# Side-chain requirements of a minibinder against acylphosphatase

## The starting interface

The starting design was a three-helix minibinder of 65 residues, modelled with its first helix lying across a helix and neighbouring loops of an acylphosphatase from Bacillota.

Target sequence: MIRRHYYFSGEVQGVGFRFRCEQIASKLHLTGWCKNLYDGRVEVELQGEPLNVNMFVSQISKQPWIEITNVEESDQPVNKSEKKFTVRYY

Starting design: DDEEKRREVRDKIVERLFKYQYYYRRLTGNREEAIRLALEKTKEEMKEYTEEEKEDGKKKFMSNF

The predicted pose of the binder on its target:
Amino acid sequence: MIRRHYYFSGEVQGVGFRFRCEQIASKLHLTGWCKNLYDGRVEVELQGEPLNVNMFVSQISKQPWIEITNVEESDQPVNKSEKKFTVRYY
Amino acid sequence: DDEEKRREVRDKIVERLFKYQYYYRRLTGNREEAIRLALEKTKEEMKEYTEEEKEDGKKKFMSNF
Repeated sequence: MIRRHYYFSGEVQGVGFRFRCEQIASKLHLTGWCKNLYDGRVEVELQGEPLNVNMFVSQISKQPWIEITNVEESDQPVNKSEKKFTVRYY
Repeated sequence: DDEEKRREVRDKIVERLFKYQYYYRRLTGNREEAIRLALEKTKEEMKEYTEEEKEDGKKKFMSNF
């Protein structure tokens, strides 16, 4: 089990990005969260099986109506108490 | 199960709404107008869904804005 933090840049707000995050995380059995940032980026944290965490980024990148121009990635400590993936709203 | 099927239908409607919104964003250059046009297009096109199902999809779609 690994945990990763991402910043996604590009045309990522108001285009269904967070909706897709929910769908993909559910299918890949990942827990975590995503939220819109005031600077126009989407922040995501995910945890689960290493292959599924990697597959999440591949699948979200394949969405044709979402334009990702940059991804910043870093490792995080696993949160063993986390049980679901949630969308956070401001 | 019935709840899972309802969610799947809702999510299919939301997917189509984002496809329409994408088309209208490129056509108009205006995000707010694209949302309105996508919702209008859904009323015209989605005869295979009930009004309750379309309303569920609309609510979920709008929560992303």

However plausible, the structures and binding effects described here were computed, not measured.

On binder helix 1, Asp11, Val14 and Phe18 gathered around target Phe19, while Glu15 paired with target Arg20. Further along, binder Gln21 and Arg25 met the target loop containing Gly14 and Val15, and binder Lys19 and Tyr22 rested against target Trp65. Arg31 contributed from binder helix 2, and Lys60, Asn64 and Phe65 from the binder's C-terminal end. Each variant was made from the running best and compared with it.

## The C-terminal end and the face of helix 1

The substitution N64L replaced a binder asparagine that hydrogen-bonded to the backbone of target Phe19 and, through its own backbone, to target Arg18. It was predicted to stabilize the complex and was carried forward. Leucine kept the bond to Arg18 and lay against Phe19, suggesting that nonpolar contact with this aromatic residue was worth more than the lost hydrogen bond.

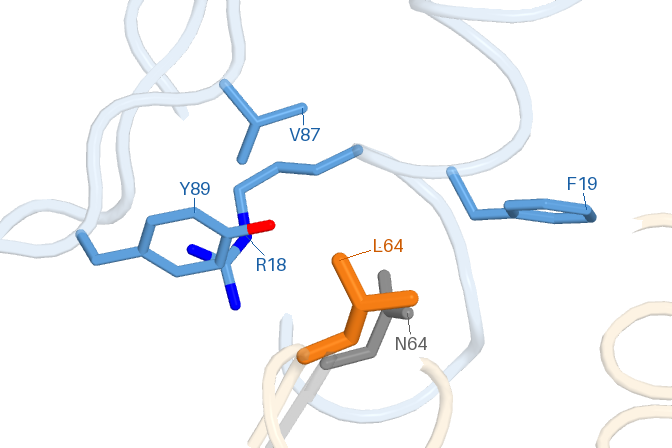
N64L, with the old side chain in gray, the new one in orange, and target Arg18, Phe19, Val87 and Tyr89 in blue. These views use one predicted model apiece and draw its polar contacts as dashes; the text follows the consensus of the predictions, so the two can differ.

D11N and Y22G together altered binder residues touching target Phe19 and Trp65, respectively. The pair was predicted to be severely damaging. No reliable binding arrangement emerged, and this variant alone could not apportion the loss between the missing charge and the missing ring.

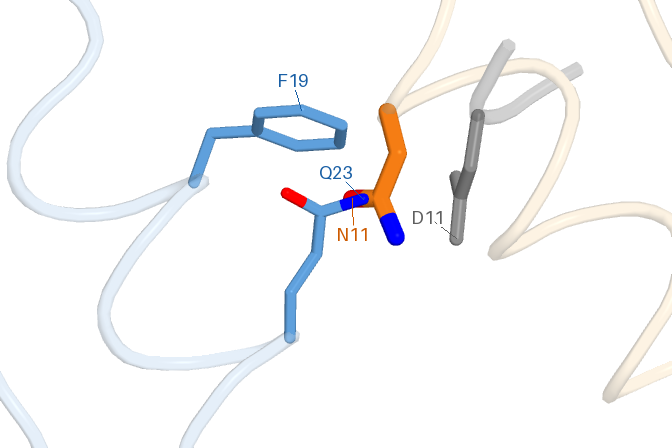
D11N near target Phe19 and Gln23, with the variant superimposed on the earlier design's pose.

Q21Y replaced a glutamine bonded to the backbone of target Gly14, while Y22M replaced the tyrosine on target Trp65. This variant was expected to reduce affinity. Binder Met22 reached target Val15 and Trp65, but Tyr21 only grazed the target, and binder Phe18 lost contact with target Phe19. The bulky ring may have shifted the helix, although neither substitution was isolated.

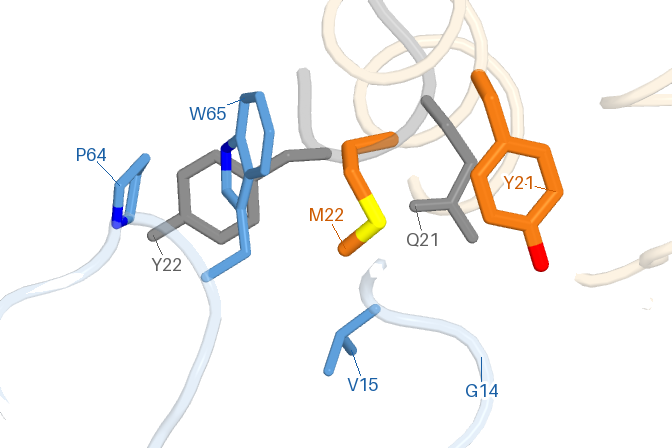
Q21Y and Y22M beside target Gly14, Val15, Pro64 and Trp65.

F18I and F65Q removed two binder rings, the first covering target Val15, Gly16 and Phe19, the second touching target Gly14. Together they were predicted to destabilize the complex. Isoleucine exchanged target Val15 for Trp65, glutamine scarcely reached target Arg18, and binder Gln21 and Arg31 lost their hydrogen bonds to the loop backbone. A poorer fit along that loop was the likely cause.

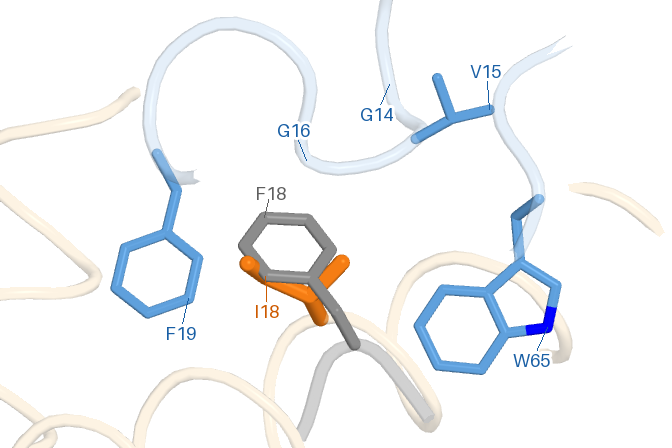
F18I among target Gly14, Val15, Gly16, Phe19 and Trp65.

Y22G was next made alone, deleting the ring that lay on target Trp65. A large loss of affinity was predicted, and the binder could not be placed with confidence. In this background, Tyr22 probably supplied the main cover for the tryptophan, which binder Lys19 only brushed.

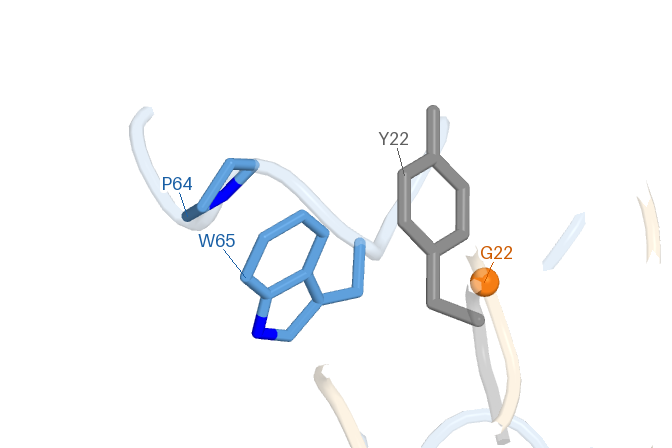
Y22G near target Pro64 and Trp65, with the variant overlaid on the earlier design's pose.

## The charged flanks

E15S shortened a binder glutamate that touched target Phe19 and formed a salt bridge with target Arg20. The change was predicted to be damaging. Serine still met Phe19 and hydrogen-bonded to Arg20, but a neutral hydroxyl was presumably a weaker partner for arginine than a carboxylate.

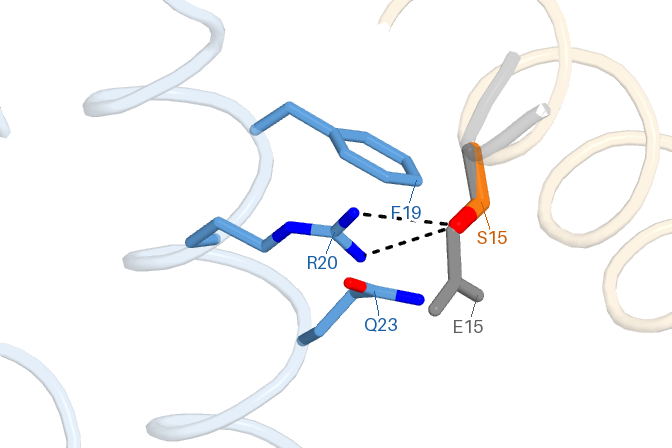
E15S facing target Phe19, Arg20 and Gln23.

K19I changed the lysine at the edge of target Trp65, and R31Y changed an arginine that paired with target Glu11 and bonded to the backbone of target Gln13. Affinity was expected to fall. Isoleucine settled against Trp65, but tyrosine reproduced neither polar interaction, and binder Lys60 lost its salt bridge to target Glu22. Binder Arg25 took over Glu11, apparently without making up the difference.

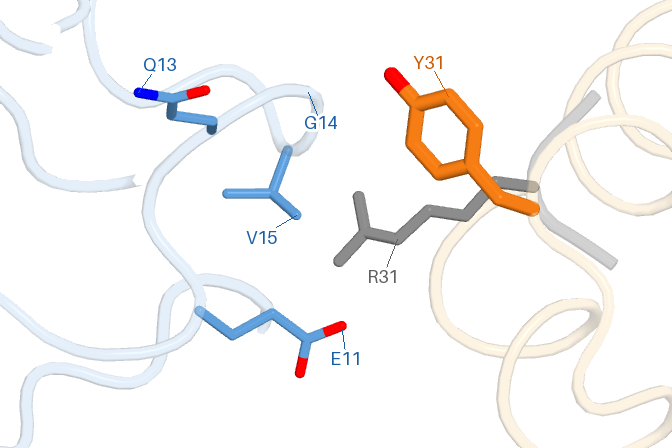
R31Y beside target Glu11, Gln13, Gly14 and Val15.

## Helix 3 beside target Tyr89

K19F and S63F placed rings where binder lysine had skimmed target Trp65 and binder serine had touched target Tyr89. The combination was predicted to destabilize the complex strongly. Binder Phe19 made little contact, while Phe63 reached target Val87 and Tyr89. Binder Arg31 lost its bond to target Gln13, but the contacts did not readily explain so large a penalty.

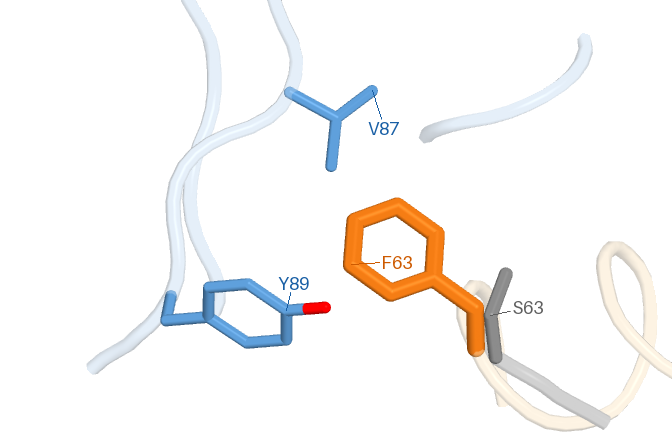
S63F with target Val87 and Tyr89.

S63L alone replaced the same serine against target Tyr89 and was expected to reduce affinity. Leucine preserved that contact, yet binder Gln21 and Arg31 both lost their hydrogen bonds to the target backbone. Extra bulk here may have moved the binder enough to disturb distant interactions.

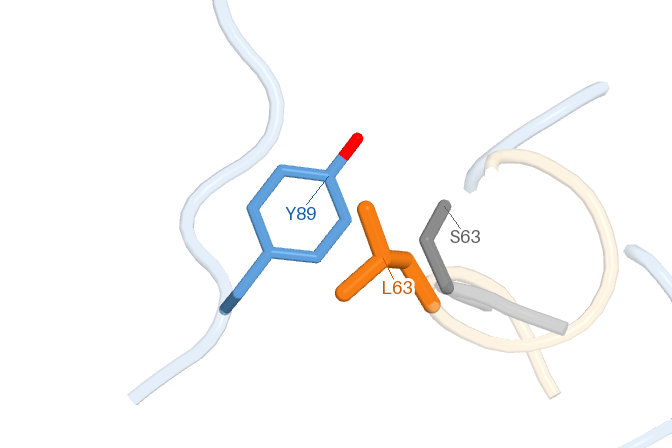
S63L next to target Tyr89.

## The periphery and the loop-facing positions

K12E reversed the charge of a binder residue with no persistent target contact. It was predicted to be tolerated, with essentially no change, and was not retained. Glutamate likewise stayed clear of the target, which probably explained the indifference.

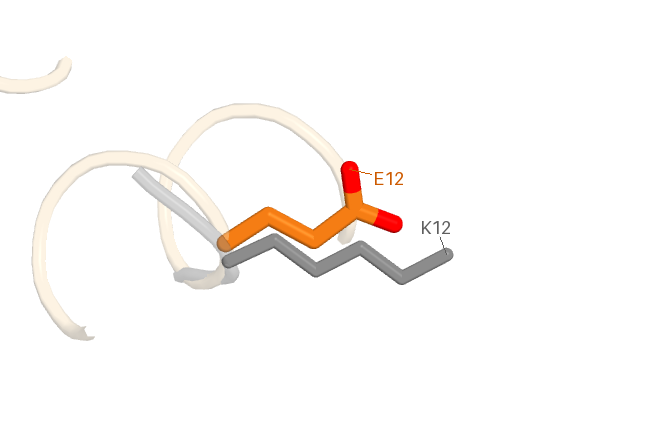
K12E, with no target residue near enough to be drawn.

Y22K exchanged the ring on target Trp65 for a charged chain, and N30D altered a binder loop residue outside the interface. This variant was predicted to be highly damaging and gave no dependable model of the complex. Poor cover for Trp65 would fit the earlier Y22G result, although an effect of N30D could not be excluded.

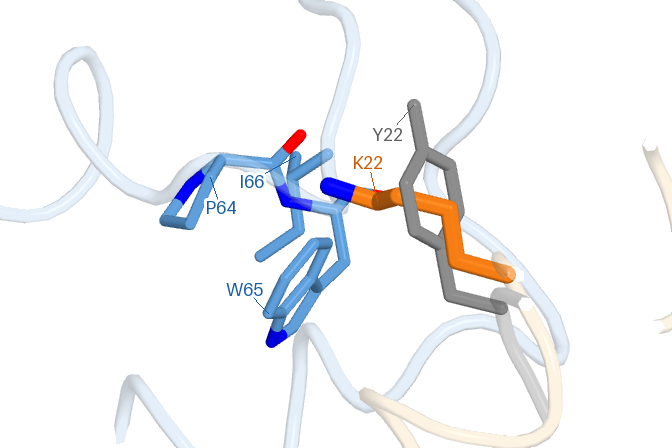
Y22K near target Pro64, Trp65 and Ile66, with the variant placed on the earlier design's pose.

F18L and S63M replaced the ring spanning target Val15, Gly16 and Phe19 and the serine beside target Tyr89. The modelled complex was destabilized. Methionine kept the Tyr89 contact, but leucine, like isoleucine before it, missed Val15. An aliphatic residue may have been too small to span this surface, though enlarging position 63 could also have contributed.

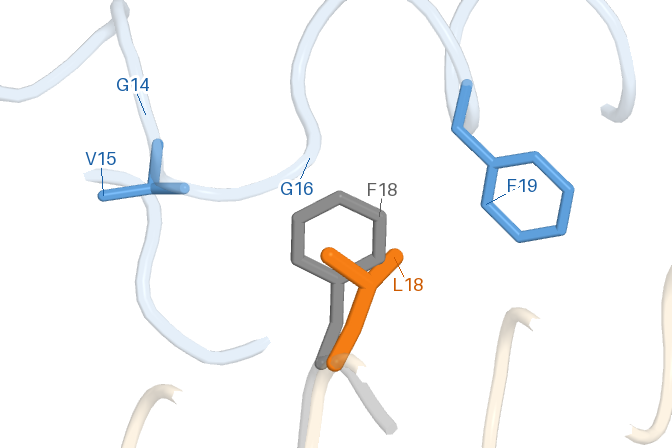
F18L against target Gly14, Val15, Gly16 and Phe19.

E33L changed a binder helix 2 residue lacking steady target contact, and F65L changed the terminal ring on target Gly14. The pair was predicted to be advantageous and joined N64L in the running best. Binder Leu33 remained outside the interface, and Leu65 lightly touched target Gly14, Arg18 and Asn36. Binder Leu64 now also leaned on target Arg18, and binder Arg25 paired with target Glu11. The smaller terminus perhaps let helix 3 settle, but neither substitution could be credited separately.

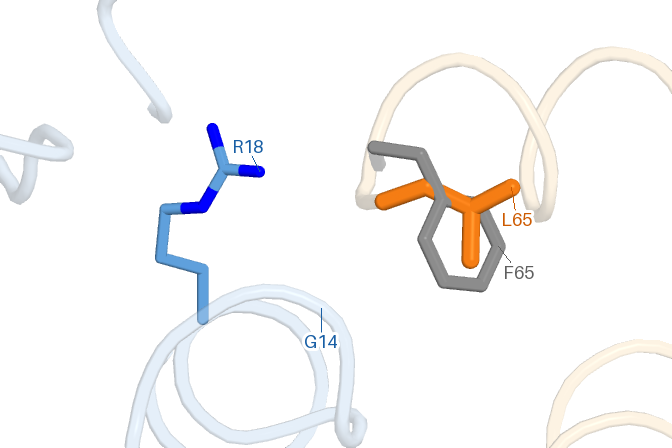
F65L beside target Gly14 and Arg18.

## Helix 1 along target Phe19 and Trp65

V14A trimmed a valine on target Phe19, while S63L replaced a serine that now hydrogen-bonded to target Tyr89. Affinity was expected to drop sharply. Both new residues still touched their partners, but the Tyr89 hydrogen bond disappeared, and the backbone bond to target Arg18 passed from binder Leu64 to Leu63. Thinner packing on Phe19 probably compounded the cost of S63L.

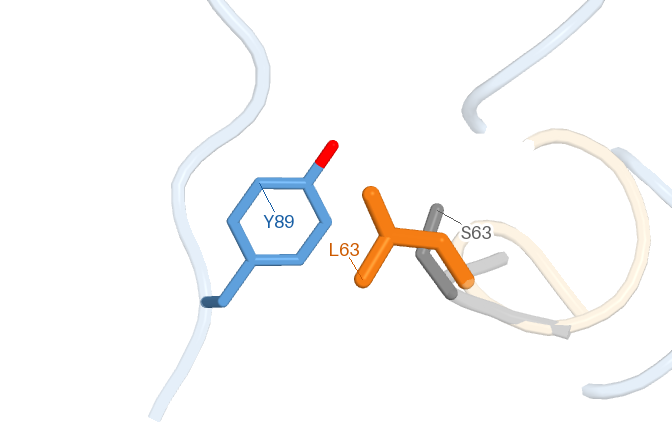
S63L alongside target Tyr89.

F18D put a carboxylate in place of the ring over target Val15, Gly16 and Phe19. It was predicted to destabilize the complex greatly, and no convincing placement was found. Burying a charge on this nonpolar patch would likely add a desolvation cost to the loss of packing.

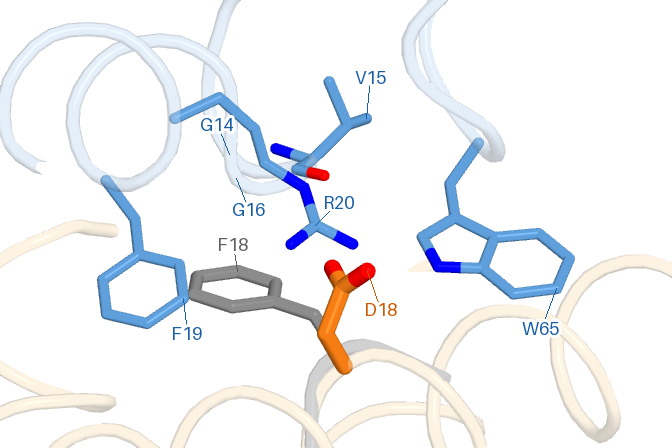
F18D near target Val15, Gly16, Phe19 and their neighbours, with the variant superimposed on the earlier design's pose.

D11N and V14A altered two binder residues bordering target Phe19. Their joint effect was predicted to be very damaging. Both contacts survived and asparagine also reached target Gln23, while binder Arg25 left target Val15. These modest changes explained little, although alanine presumably buried less of the ring than valine had.

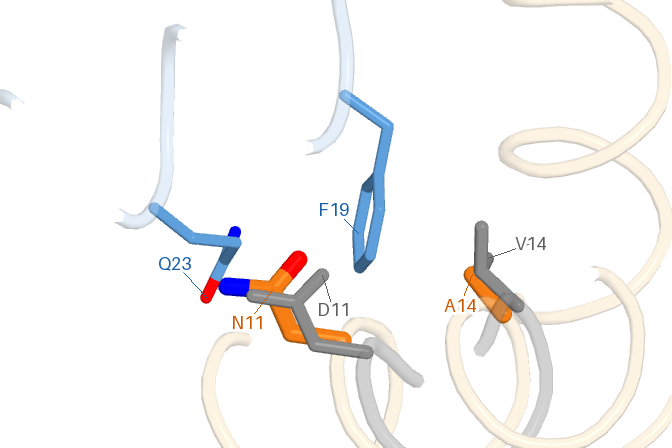
D11N and V14A with target Phe19 and Gln23.

D11L and V14S made the first of those Phe19 contacts nonpolar and the second polar. The variant was expected to reduce affinity greatly, and its binding geometry was uncertain. Loss of valine's branched hydrocarbon surface again offered a plausible reason, though binder position 14 was never changed alone.

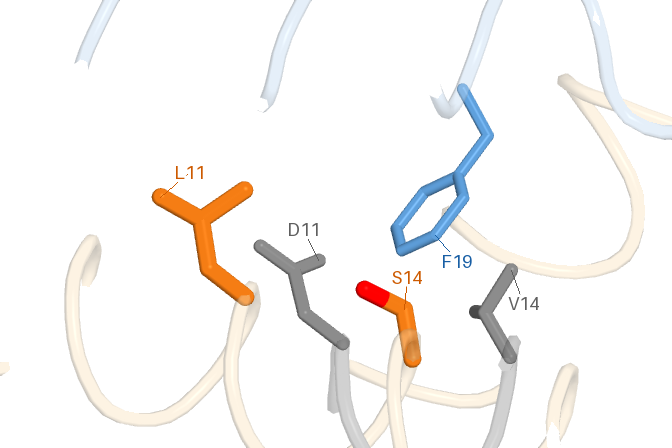
D11L and V14S beside target Phe19.

K19Y and Y22G replaced the lysine and tyrosine that both lay against target Trp65 in the running best. Together they were expected to enhance affinity, and both were kept. Binder Tyr19 rested on Trp65 and hydrogen-bonded to it through the backbone, Gly22 hardly touched it, and binder Arg26 moved into contact with it. Polar links to target Glu11 and Gln13 were lost. Because Y22G alone had been severely damaging in an earlier background, the new tyrosine probably took over the ring's role from one helical turn away.

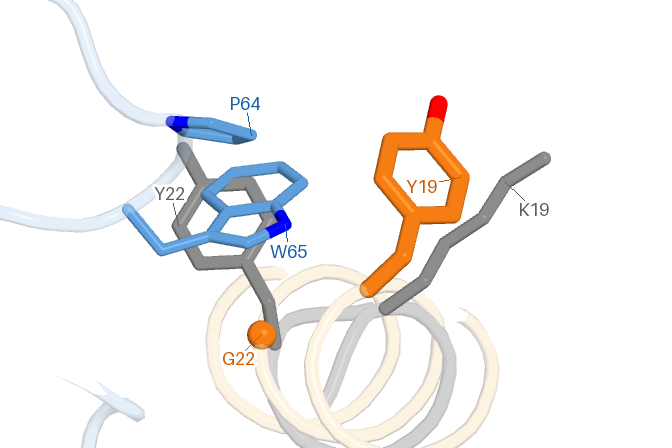
K19Y and Y22G beside target Pro64 and Trp65.

## The complete interface

This last variant was the best overall. It carried K19Y, Y22G, E33L, N64L and F65L, and was predicted to form a far more stable complex than the starting design.

Final design: DDEEKRREVRDKIVERLFYYQGYYRRLTGNRELAIRLALEKTKEEMKEYTEEEKEDGKKKFMSLL

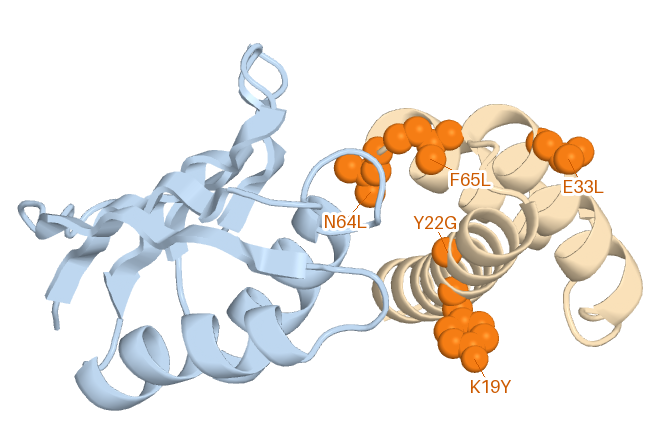
The final complex, with the target in pale blue, the binder in pale orange, and side chains differing from the start as orange spheres.

The predictions favored nonpolar cover for target Phe19 from binder Val14, Phe18 and Leu64, with Asp11 alongside and the Phe18 ring extending over target Val15 and Gly16. Target Trp65 was best served by a tyrosine, either at binder position 22 or at position 19 with glycine at 22. Around these patches, the favored design kept salt bridges from binder Glu15 to target Arg20 and from binder Lys60 to target Glu22, plus a hydrogen bond from binder Gln21 to the backbone of target Gly14.

On the binder, the predictions argued against burying a charge at position 18, replacing Glu15 with a short neutral residue, enlarging Ser63, or removing Tyr22 without supplying another ring nearby. On the evidence of paired substitutions only, they also disfavored an aliphatic residue at position 18 and any side chain smaller than valine at position 14.